A protein surface that mixes charged, polar and greasy side chains poses a chemical problem: a binder must cover the hydrocarbon while giving each buried polar group a partner to replace the water it loses. The target here, a DUF2969 domain-containing protein from Vagococcus, offered such a mixture across strands, helix and loops. The binder was a nanobody, with three variable loops (CDR1, CDR2 and CDR3) on a supporting framework. Every structure and binding outcome below came from a prediction model, and none was measured.

Target sequence: MKKNKSVEVELNEVTVQRNGEMVTIYQLTSGKTVIGEITELSENKFQVSSGTSFNLFTKSIDSGCEELLRYWNLTN

Starting nanobody: QVQLQESGGGLVQAGGSLRLSCAASGSSISNYIVGWYRQAPGKLRELVAAIRSDGSTEYADSVKGRFTISRDNAKNTVYLQMNSLKAEDTAVYYCNAERLVGNIFYNYWGQGTQVTVSS

Modelled complex:
């Protein structure tokens, strides 16, 4: 699947309570499609996930977005 | 818009070398992350190497020490120098340029160039 495109993406911030702590989650979407999520674990540690099989850590939200978009490139 | 054209693929003996070129037209790719991906029949597409606008690079473990990605902004071209080629490197190699600007993801692919490594 090799198609030149530009697409609009959004990064939506949501703060939720998990295990008694407030956790910030950034959801990266394109239209109705959820590309993945970035969960803030600490100031310089973010868990980047898409589905159940893609998981890694980054030091920033920007790096997390890069990893999610790269993963999306591999699967689209 | 950006159009990418790969060249430099072909048939090469194991242990040999090839240099792939990804020439961009339409707009400059100096601010894009440019990557080489490859896909062999029956396998998933994988990242081989990437170069960012600041010159930083990334390589798949399977090619470290053998492949070198480089960028020539004056020629609007990215290269993949492939040395010590192995049969496992046989694949179609694709150039990709991507950039996130605000909330717009720009993503461009070339058509691919075949690399075949004979033993």
């Amino acid at each position: 699947m090799k198609k030149n495109k530009s697409v609009e993406v959004e990064l939506n911030e949501v703060t939720v309570q998990r295990n008694g702590e407030m956790v910030t989650i950034y959801q990266l979407t394109s239209g109705k499609t959820v590309i993945g999520e970035i969960t803030e674990l600490s100031e310089n540690k973010f868990q980047v996930s898409s589905g159940t099989s893609f998981n890694l850590f980054t030091k920033s939200i920007d790096s997390g977005c890069e990893e999610l978009l790269r993963y999306w490139n591999l699967t689209n | 818009q950006v159009q990418l054209q790969e060249s430099g693929g072909g048939l090469v003996q194991a242990g040999g070398s090839l240099r792939l070129s990804c020439a961009a037209s339409g707009s400059s790719i100096s601010n894009y992350i440019v990557g080489w991906y490859r896909q062999a029949p029956g396998k998933l597409r994988e990242l081989v190497a990437a170069i960012r606008s600041d010159g930083s690079t990334e390589y798949a473990d399977s090619v470290k020490g053998r492949f070198t990605i480089s960028r020539d902004n004056a020629k609007n071209t990215v290269y993949l120098q492939m040395n010590s080629l192995k049969a496992e490197d046989t694949a179609v190699y694709y150039c990709n340029a991507e950039r996130l600007v605000g909330n717009i993801f720009y993503n461009y692919w070339g058509q691919g160039t075949q690399v075949t490594v004979s033993s």

Residues were numbered sequentially along each chain, without an antibody numbering scheme. Each round altered the current lead, meaning the best design so far. At first this was the starting nanobody, which the model could not place on the target with confidence.

The first round made Ile33Asn in CDR1, where the isoleucine had no assignable contacts. When it came to this change, predicted binding stayed about where it was. The asparagine variant had no reliable placement either, and it was set aside.

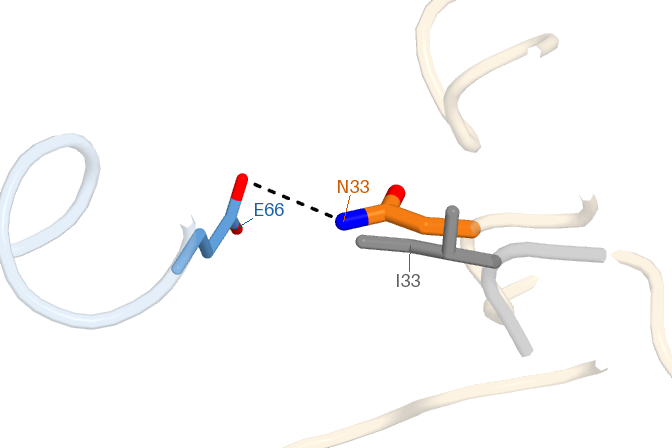
Ile33Asn near target Glu66, with the old side chain gray, the new one orange and target residues blue, as in all the close-ups. Each close-up shows one of several predicted models, with close polar atoms joined by dashes; only those that persist from model to model count as bonds in the text.

Leu100Trp + Asn103Gly + Ile104Phe altered CDR3 residues with no established partners. In silico, the combination made little difference to affinity. Adding aromatic surface and a flexible glycine left the binding geometry unresolved.

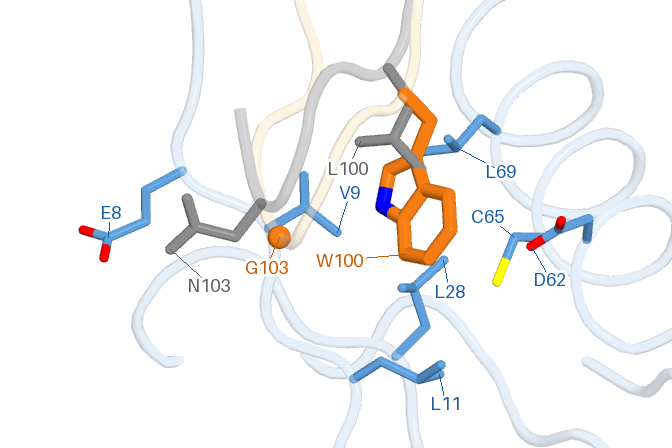
Leu100Trp and Asn103Gly, with target residues including Glu8, Val9, Leu11 and Leu69.

Next came Glu58Gln + Leu100Phe, in CDR2 and CDR3, where neither original residue had a known contact. The binder bearing them was predicted to perform like the current lead. Gln58 did hydrogen-bond to target Arg70, and Phe100 rested against target Leu11, but these plausible contacts brought no advantage and the pair was dropped.

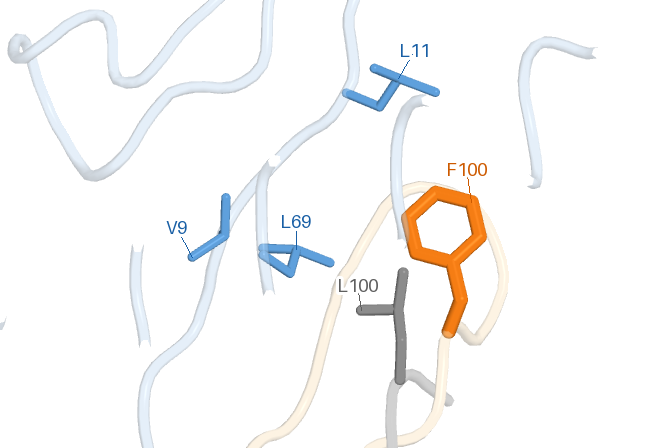
Leu100Phe, with target Val9, Leu11 and Leu69.

Ile33Leu + Ile104Glu + Phe105Leu replaced hydrophobic loop residues whose positions on the target were still unknown. Modelled binding held roughly level. With neither design convincingly docked, the tie said little about what these positions preferred.

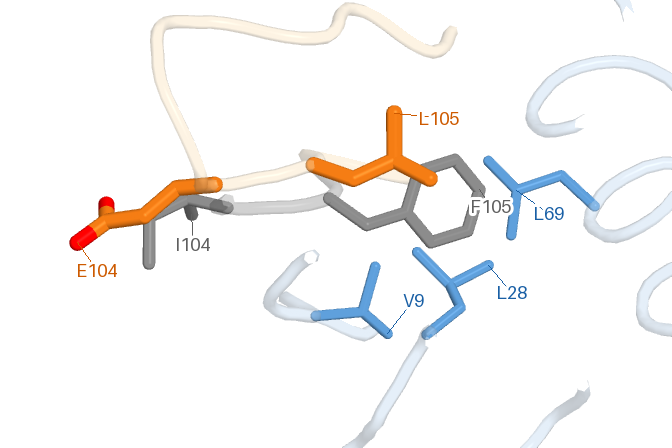
Phe105Leu and Ile104Glu, with the old binder laid onto the new pose beside target Val9, Leu28 and Leu69.

Asn103Asp exchanged a CDR3 amide, as yet without a defined partner, for a carboxylate. In silico, this lowered affinity for the target. The complex remained uncertain, so no contact explained the loss, and the change was discarded.

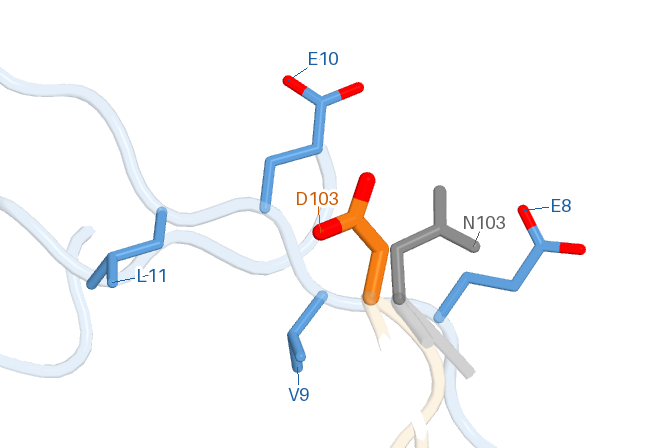
Asn103Asp, with target Glu8, Val9, Glu10 and Leu11.

Ile104Leu moved the branch point of a side chain that likewise had no identified neighbor on the target. The variant was predicted to do about as well as the current lead. It still lacked a trustworthy pose, and the starting sequence stayed in place.

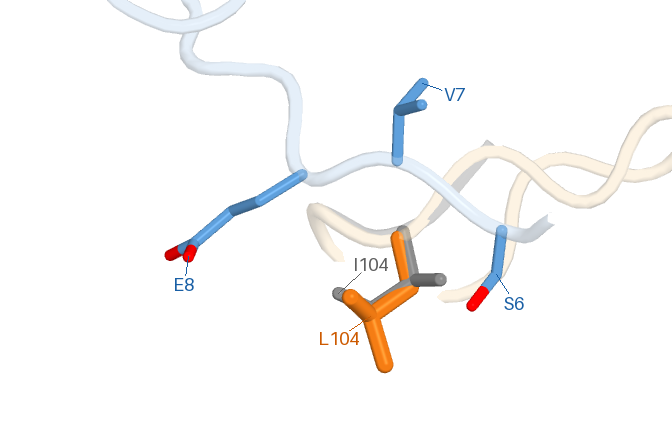
Ile104Leu, with target Ser6, Val7 and Glu8.

Glu58Gln + Tyr108Leu paired the earlier CDR2 change with one at the end of CDR3; neither old residue had contacts that could be assigned. This time, predicted binding got better, and the variant became the current lead. Gln58 hydrogen-bonded to target Arg70, while Leu108 only grazed target Lys5. The same hydrogen bond had appeared earlier without a gain, and neither change was tested alone, so the credit belonged to the pair.

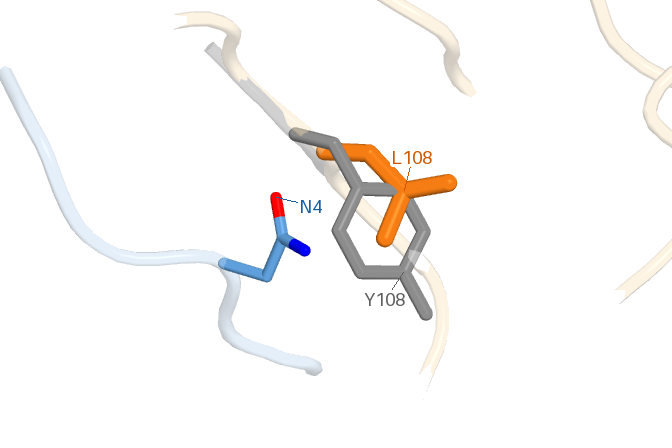
Tyr108Leu, with target Asn4.

Asn107Glu replaced a CDR3 residue that hydrogen-bonded to target Asn73. In silico, affinity fell sharply, and the change was rejected. The model no longer settled on a binding position. A carboxylate cannot donate hydrogen bonds as an amide can, and negative charge may have been unwelcome near the C-terminal end of the target's helix.

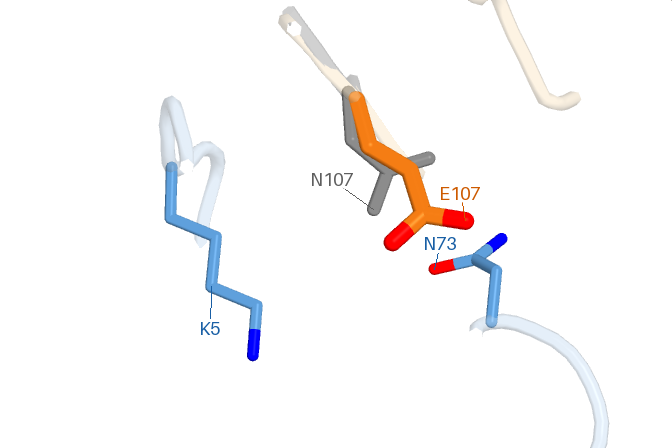
Asn107Glu, with the variant laid onto the earlier design's pose beside target Lys5 and Asn73.

Glu98Phe altered a CDR3 glutamate that only brushed target Arg70 and Asn73. The binder bearing it far outperformed the current lead in the prediction and took its place. Phe98 lay against Glu66, Leu69 and Arg70 on the target's helix. Elsewhere, binder Arg52 gained a salt bridge to target Glu67, and binder Phe105 met target Trp72. The ring probably helped by covering the leucine and the hydrocarbon stems of its charged neighbors, while also removing an acid from the vicinity of Glu66.

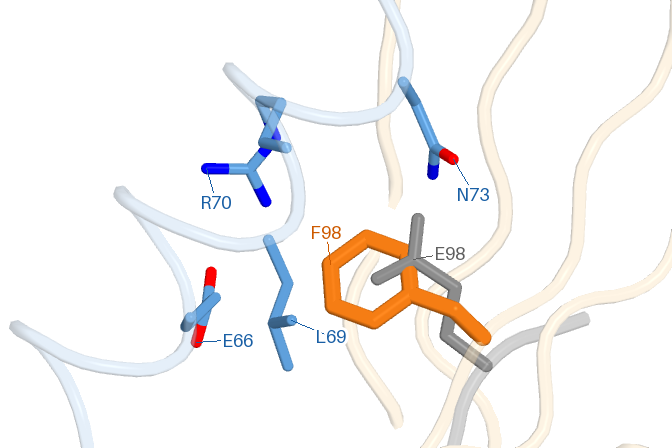
Glu98Phe, with target Glu66, Leu69, Arg70 and Asn73.

Ile33Asn then returned, in a design where the isoleucine packed against target Glu66. Now predicted binding improved, and the change was kept. Asn33 hydrogen-bonded to Glu66, plausibly a better match for a carboxylate than hydrocarbon was. In the framework, Tyr37 gained a hydrogen bond to the backbone of target Arg70 and Arg45 reached target Leu74, although binder Arg52 let go of Glu66 and binder Phe105 left target Val9. A change that was neutral in the first round thus mattered in a different background, perhaps because there was now a settled interface to refine.

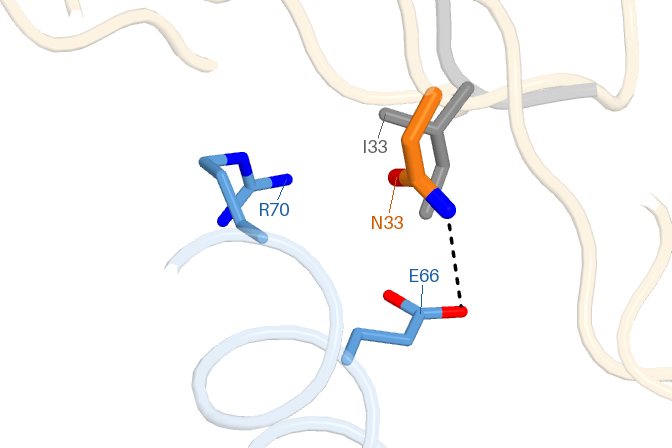
Ile33Asn, with target Glu66 and Arg70.

Ala50Tyr enlarged a CDR2 residue that had only marginal contact with target Arg70. In silico, this weakened affinity, so alanine stayed. Tyr50 hydrogen-bonded to target Glu66 and leaned on Arg70, and binder Arg52 recovered its packing and salt bridge with Glu66. However, binder Asn33 and Tyr37 lost their hydrogen bonds to Glu66 and the Arg70 backbone. The large ring seemed to make its contacts at its neighbors' expense.

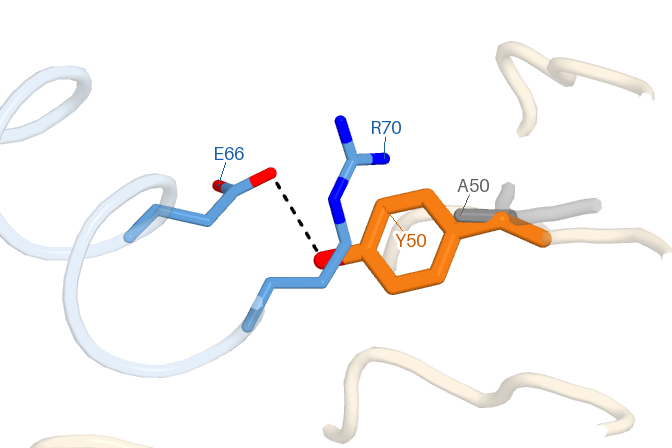
Ala50Tyr, with target Glu66 and Arg70.

Asn96Tyr + Asn103Leu replaced two CDR3 amides. Asn96 had hydrogen-bonded to target Asn73, while Asn103 had packed against and hydrogen-bonded to target Glu8, also pairing its backbone with target Val9. The variant was predicted to fall far short of the current lead and was abandoned. No dependable pose survived. Losing polar contacts at both the helix and the strand was a likely cause, though the two effects could not be separated.

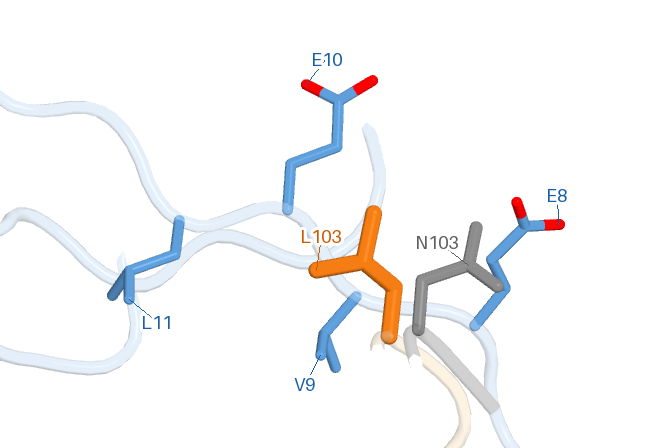
Asn103Leu, with target Glu8, Val9, Glu10 and Leu11.

Asn33Gln + Tyr106Val + Asn107Lys followed. On the target, Asn33 had hydrogen-bonded to Glu66, Tyr106 had rested on Ser6, and Asn107 had hydrogen-bonded to Asn73 and, backbone to backbone, to Lys5. Predicted binding got better, and all three changes were carried forward.

Gln33 now hydrogen-bonded to target Arg70, and Val106 only skimmed target Ser6 and Val7. Lys107 paired its backbone with target Val7, lay against Trp72, and hydrogen-bonded to Asn73 and the backbone of Asn76. Binder Arg52 traded its salt bridge with target Glu67 for one with Glu66. In the framework, Tyr37 switched from target Arg70 to Asn73, Leu47 left Arg70, and the Leu4 backbone gained a hydrogen bond to target Asn4. Lysine's long stem and positive, hydrogen-donating tip may have suited the helix end where glutamate had not, but no single change could claim the gain.

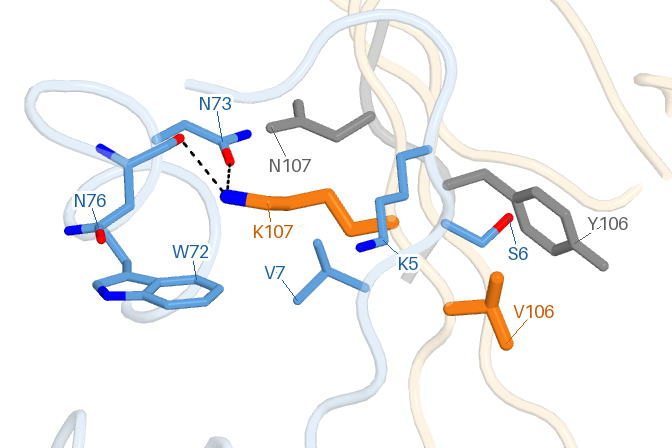
Asn107Lys and Tyr106Val, with target Lys5, Ser6, Val7, Trp72, Asn73 and Asn76.

Phe105Leu shrank a CDR3 residue that packed on target Leu28, Cys65 and Leu69 while pairing its backbone with Val9. In silico, affinity dropped steeply, and phenylalanine was retained. Leu105 kept the backbone bond and touched Val9 and Leu69, and binder Lys107 also reached Leu69, but the contacts with Leu28 and Cys65 were gone. Leucine was apparently too small to fill the hydrophobic space between strand and helix, a shortcoming that could have been hidden when it was tried in the undocked starting design.

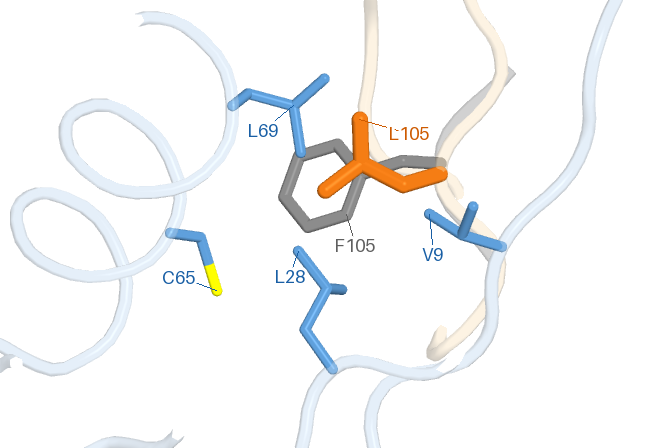
Phe105Leu, with target Val9, Leu28, Cys65 and Leu69.

Arg52Leu removed a CDR2 arginine that packed against and formed a salt bridge with target Glu66, while also lying near the like charge of target Arg70. The binder bearing it greatly underperformed the current lead in the model and was not kept. Its position on the target became uncertain. The attraction to Glu66 had presumably outweighed any repulsion from Arg70.

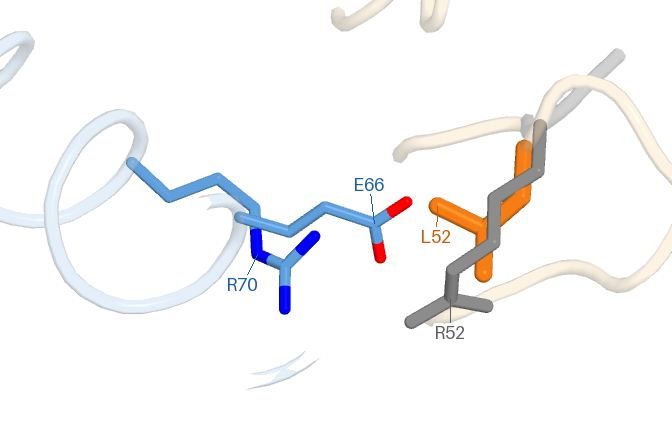
Arg52Leu, with the variant laid onto the earlier design's pose beside target Glu66 and Arg70.

Asn103Phe replaced a residue that by now hydrogen-bonded to target Asn12 and, through both backbone and side chain, to the backbone of target Leu11. Predicted binding got much worse, so asparagine remained. The pose shifted, with Phe103 packing and backbone-pairing at target Val9. Binder Val2, Tyr37 and Leu47 picked up contacts, but binder Leu4, Arg52 and Tyr94 lost their links to target Asn4, Glu66 and Met1, respectively. The neutral amide had probably helped align CDR3 along the strand, which would also fit the earlier predicted loss with aspartate.

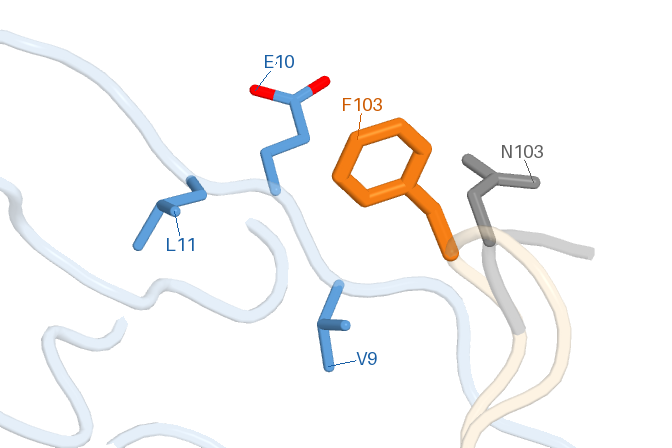
Asn103Phe, with the old binder laid onto the new pose beside target Val9, Glu10 and Leu11.

Arg52Gly + Asn96Lys altered the arginine paired with target Glu66 and the asparagine hydrogen-bonded to target Asn73. In silico, affinity was far lower, and both changes were discarded. The model could not dock the variant convincingly. Since replacing Arg52 alone had been so costly, its removal might have accounted for the result, leaving the effect of Lys96 unknown.

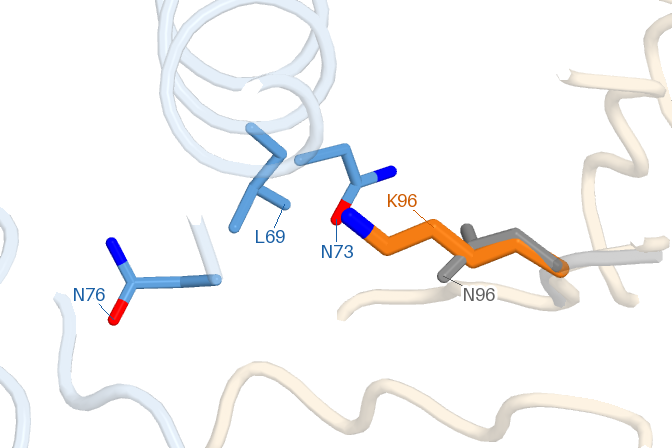
Asn96Lys, with the variant laid onto the earlier design's pose beside target Leu69, Asn73 and Asn76.

Ile104Gly removed a CDR3 side chain that packed against target Glu8. The variant was predicted to trail the current lead by a wide margin and was dropped. Gly104 made only glancing contact with target Val7, Glu8 and Val9. Binder Asn103 lost hydrogen bonds to target Asn12 and the Leu11 backbone, and binder Arg45 left target Met1. Beta-branched residues favor an extended backbone, so flexible glycine may have loosened the whole segment as well as removing its packing.

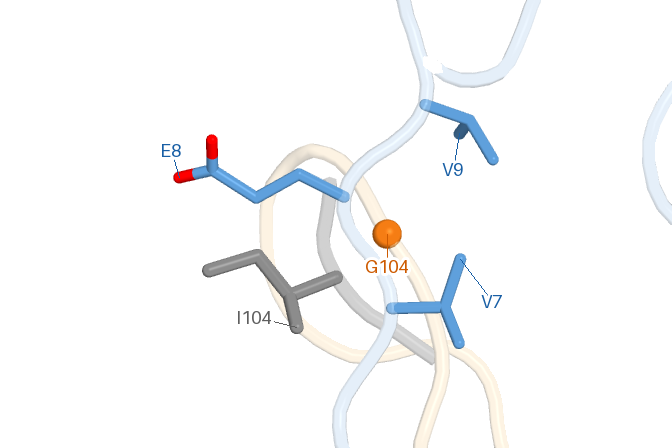
Ile104Gly, with the old binder laid onto the new pose beside target Val7, Glu8 and Val9.

The best design overall carried Ile33Gln + Glu58Gln + Glu98Phe + Tyr106Val + Asn107Lys + Tyr108Leu relative to the start. It was predicted to bind far better than the starting nanobody, with a confidently modelled interface.

Final nanobody: QVQLQESGGGLVQAGGSLRLSCAASGSSISNYQVGWYRQAPGKLRELVAAIRSDGSTQYADSVKGRFTISRDNAKNTVYLQMNSLKAEDTAVYYCNAFRLVGNIFVKLWGQGTQVTVSS

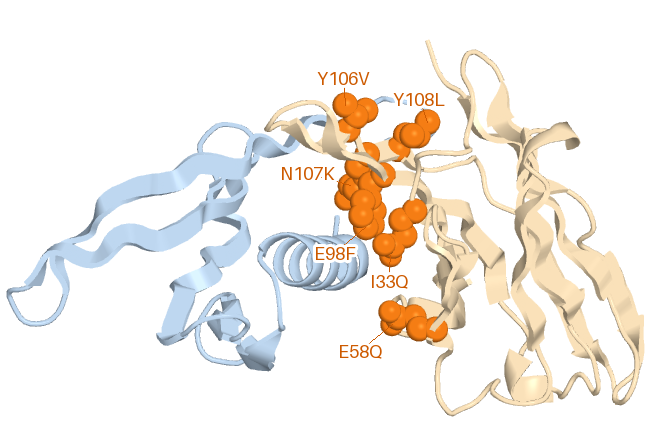
The whole final complex, with the target pale blue, the binder pale orange and the side chains that differ from the start as orange spheres.

The predictions favored a binder that gripped the target's strand and helix together. CDR3 ran along the strand, with binder residues 103, 105 and 107 pairing their backbones with target Leu11, Val9 and Val7. That segment did best with a small neutral amide at 103, a substantial side chain such as isoleucine at 104, and an aromatic ring at 105 reaching target Leu28, Cys65 and Leu69.

On the helix, the model favored an aromatic at binder position 98 over target Leu69 and a positive charge at 52 for target Glu66. Amides at binder positions 33, 58 and 96 supplied hydrogen bonds to target Arg70 and Asn73, and a donor such as lysine at 107 served the helix end, although several of these were tested only in combination. Framework residues Tyr37, Arg45, Tyr94 and Trp109, never varied, covered the target's two termini. The predictions argued against acids at binder positions 98, 103 and 107, bulky rings at 50 and 103, glycine at 104, a smaller side chain at 105, and any loss of the positive charge at 52.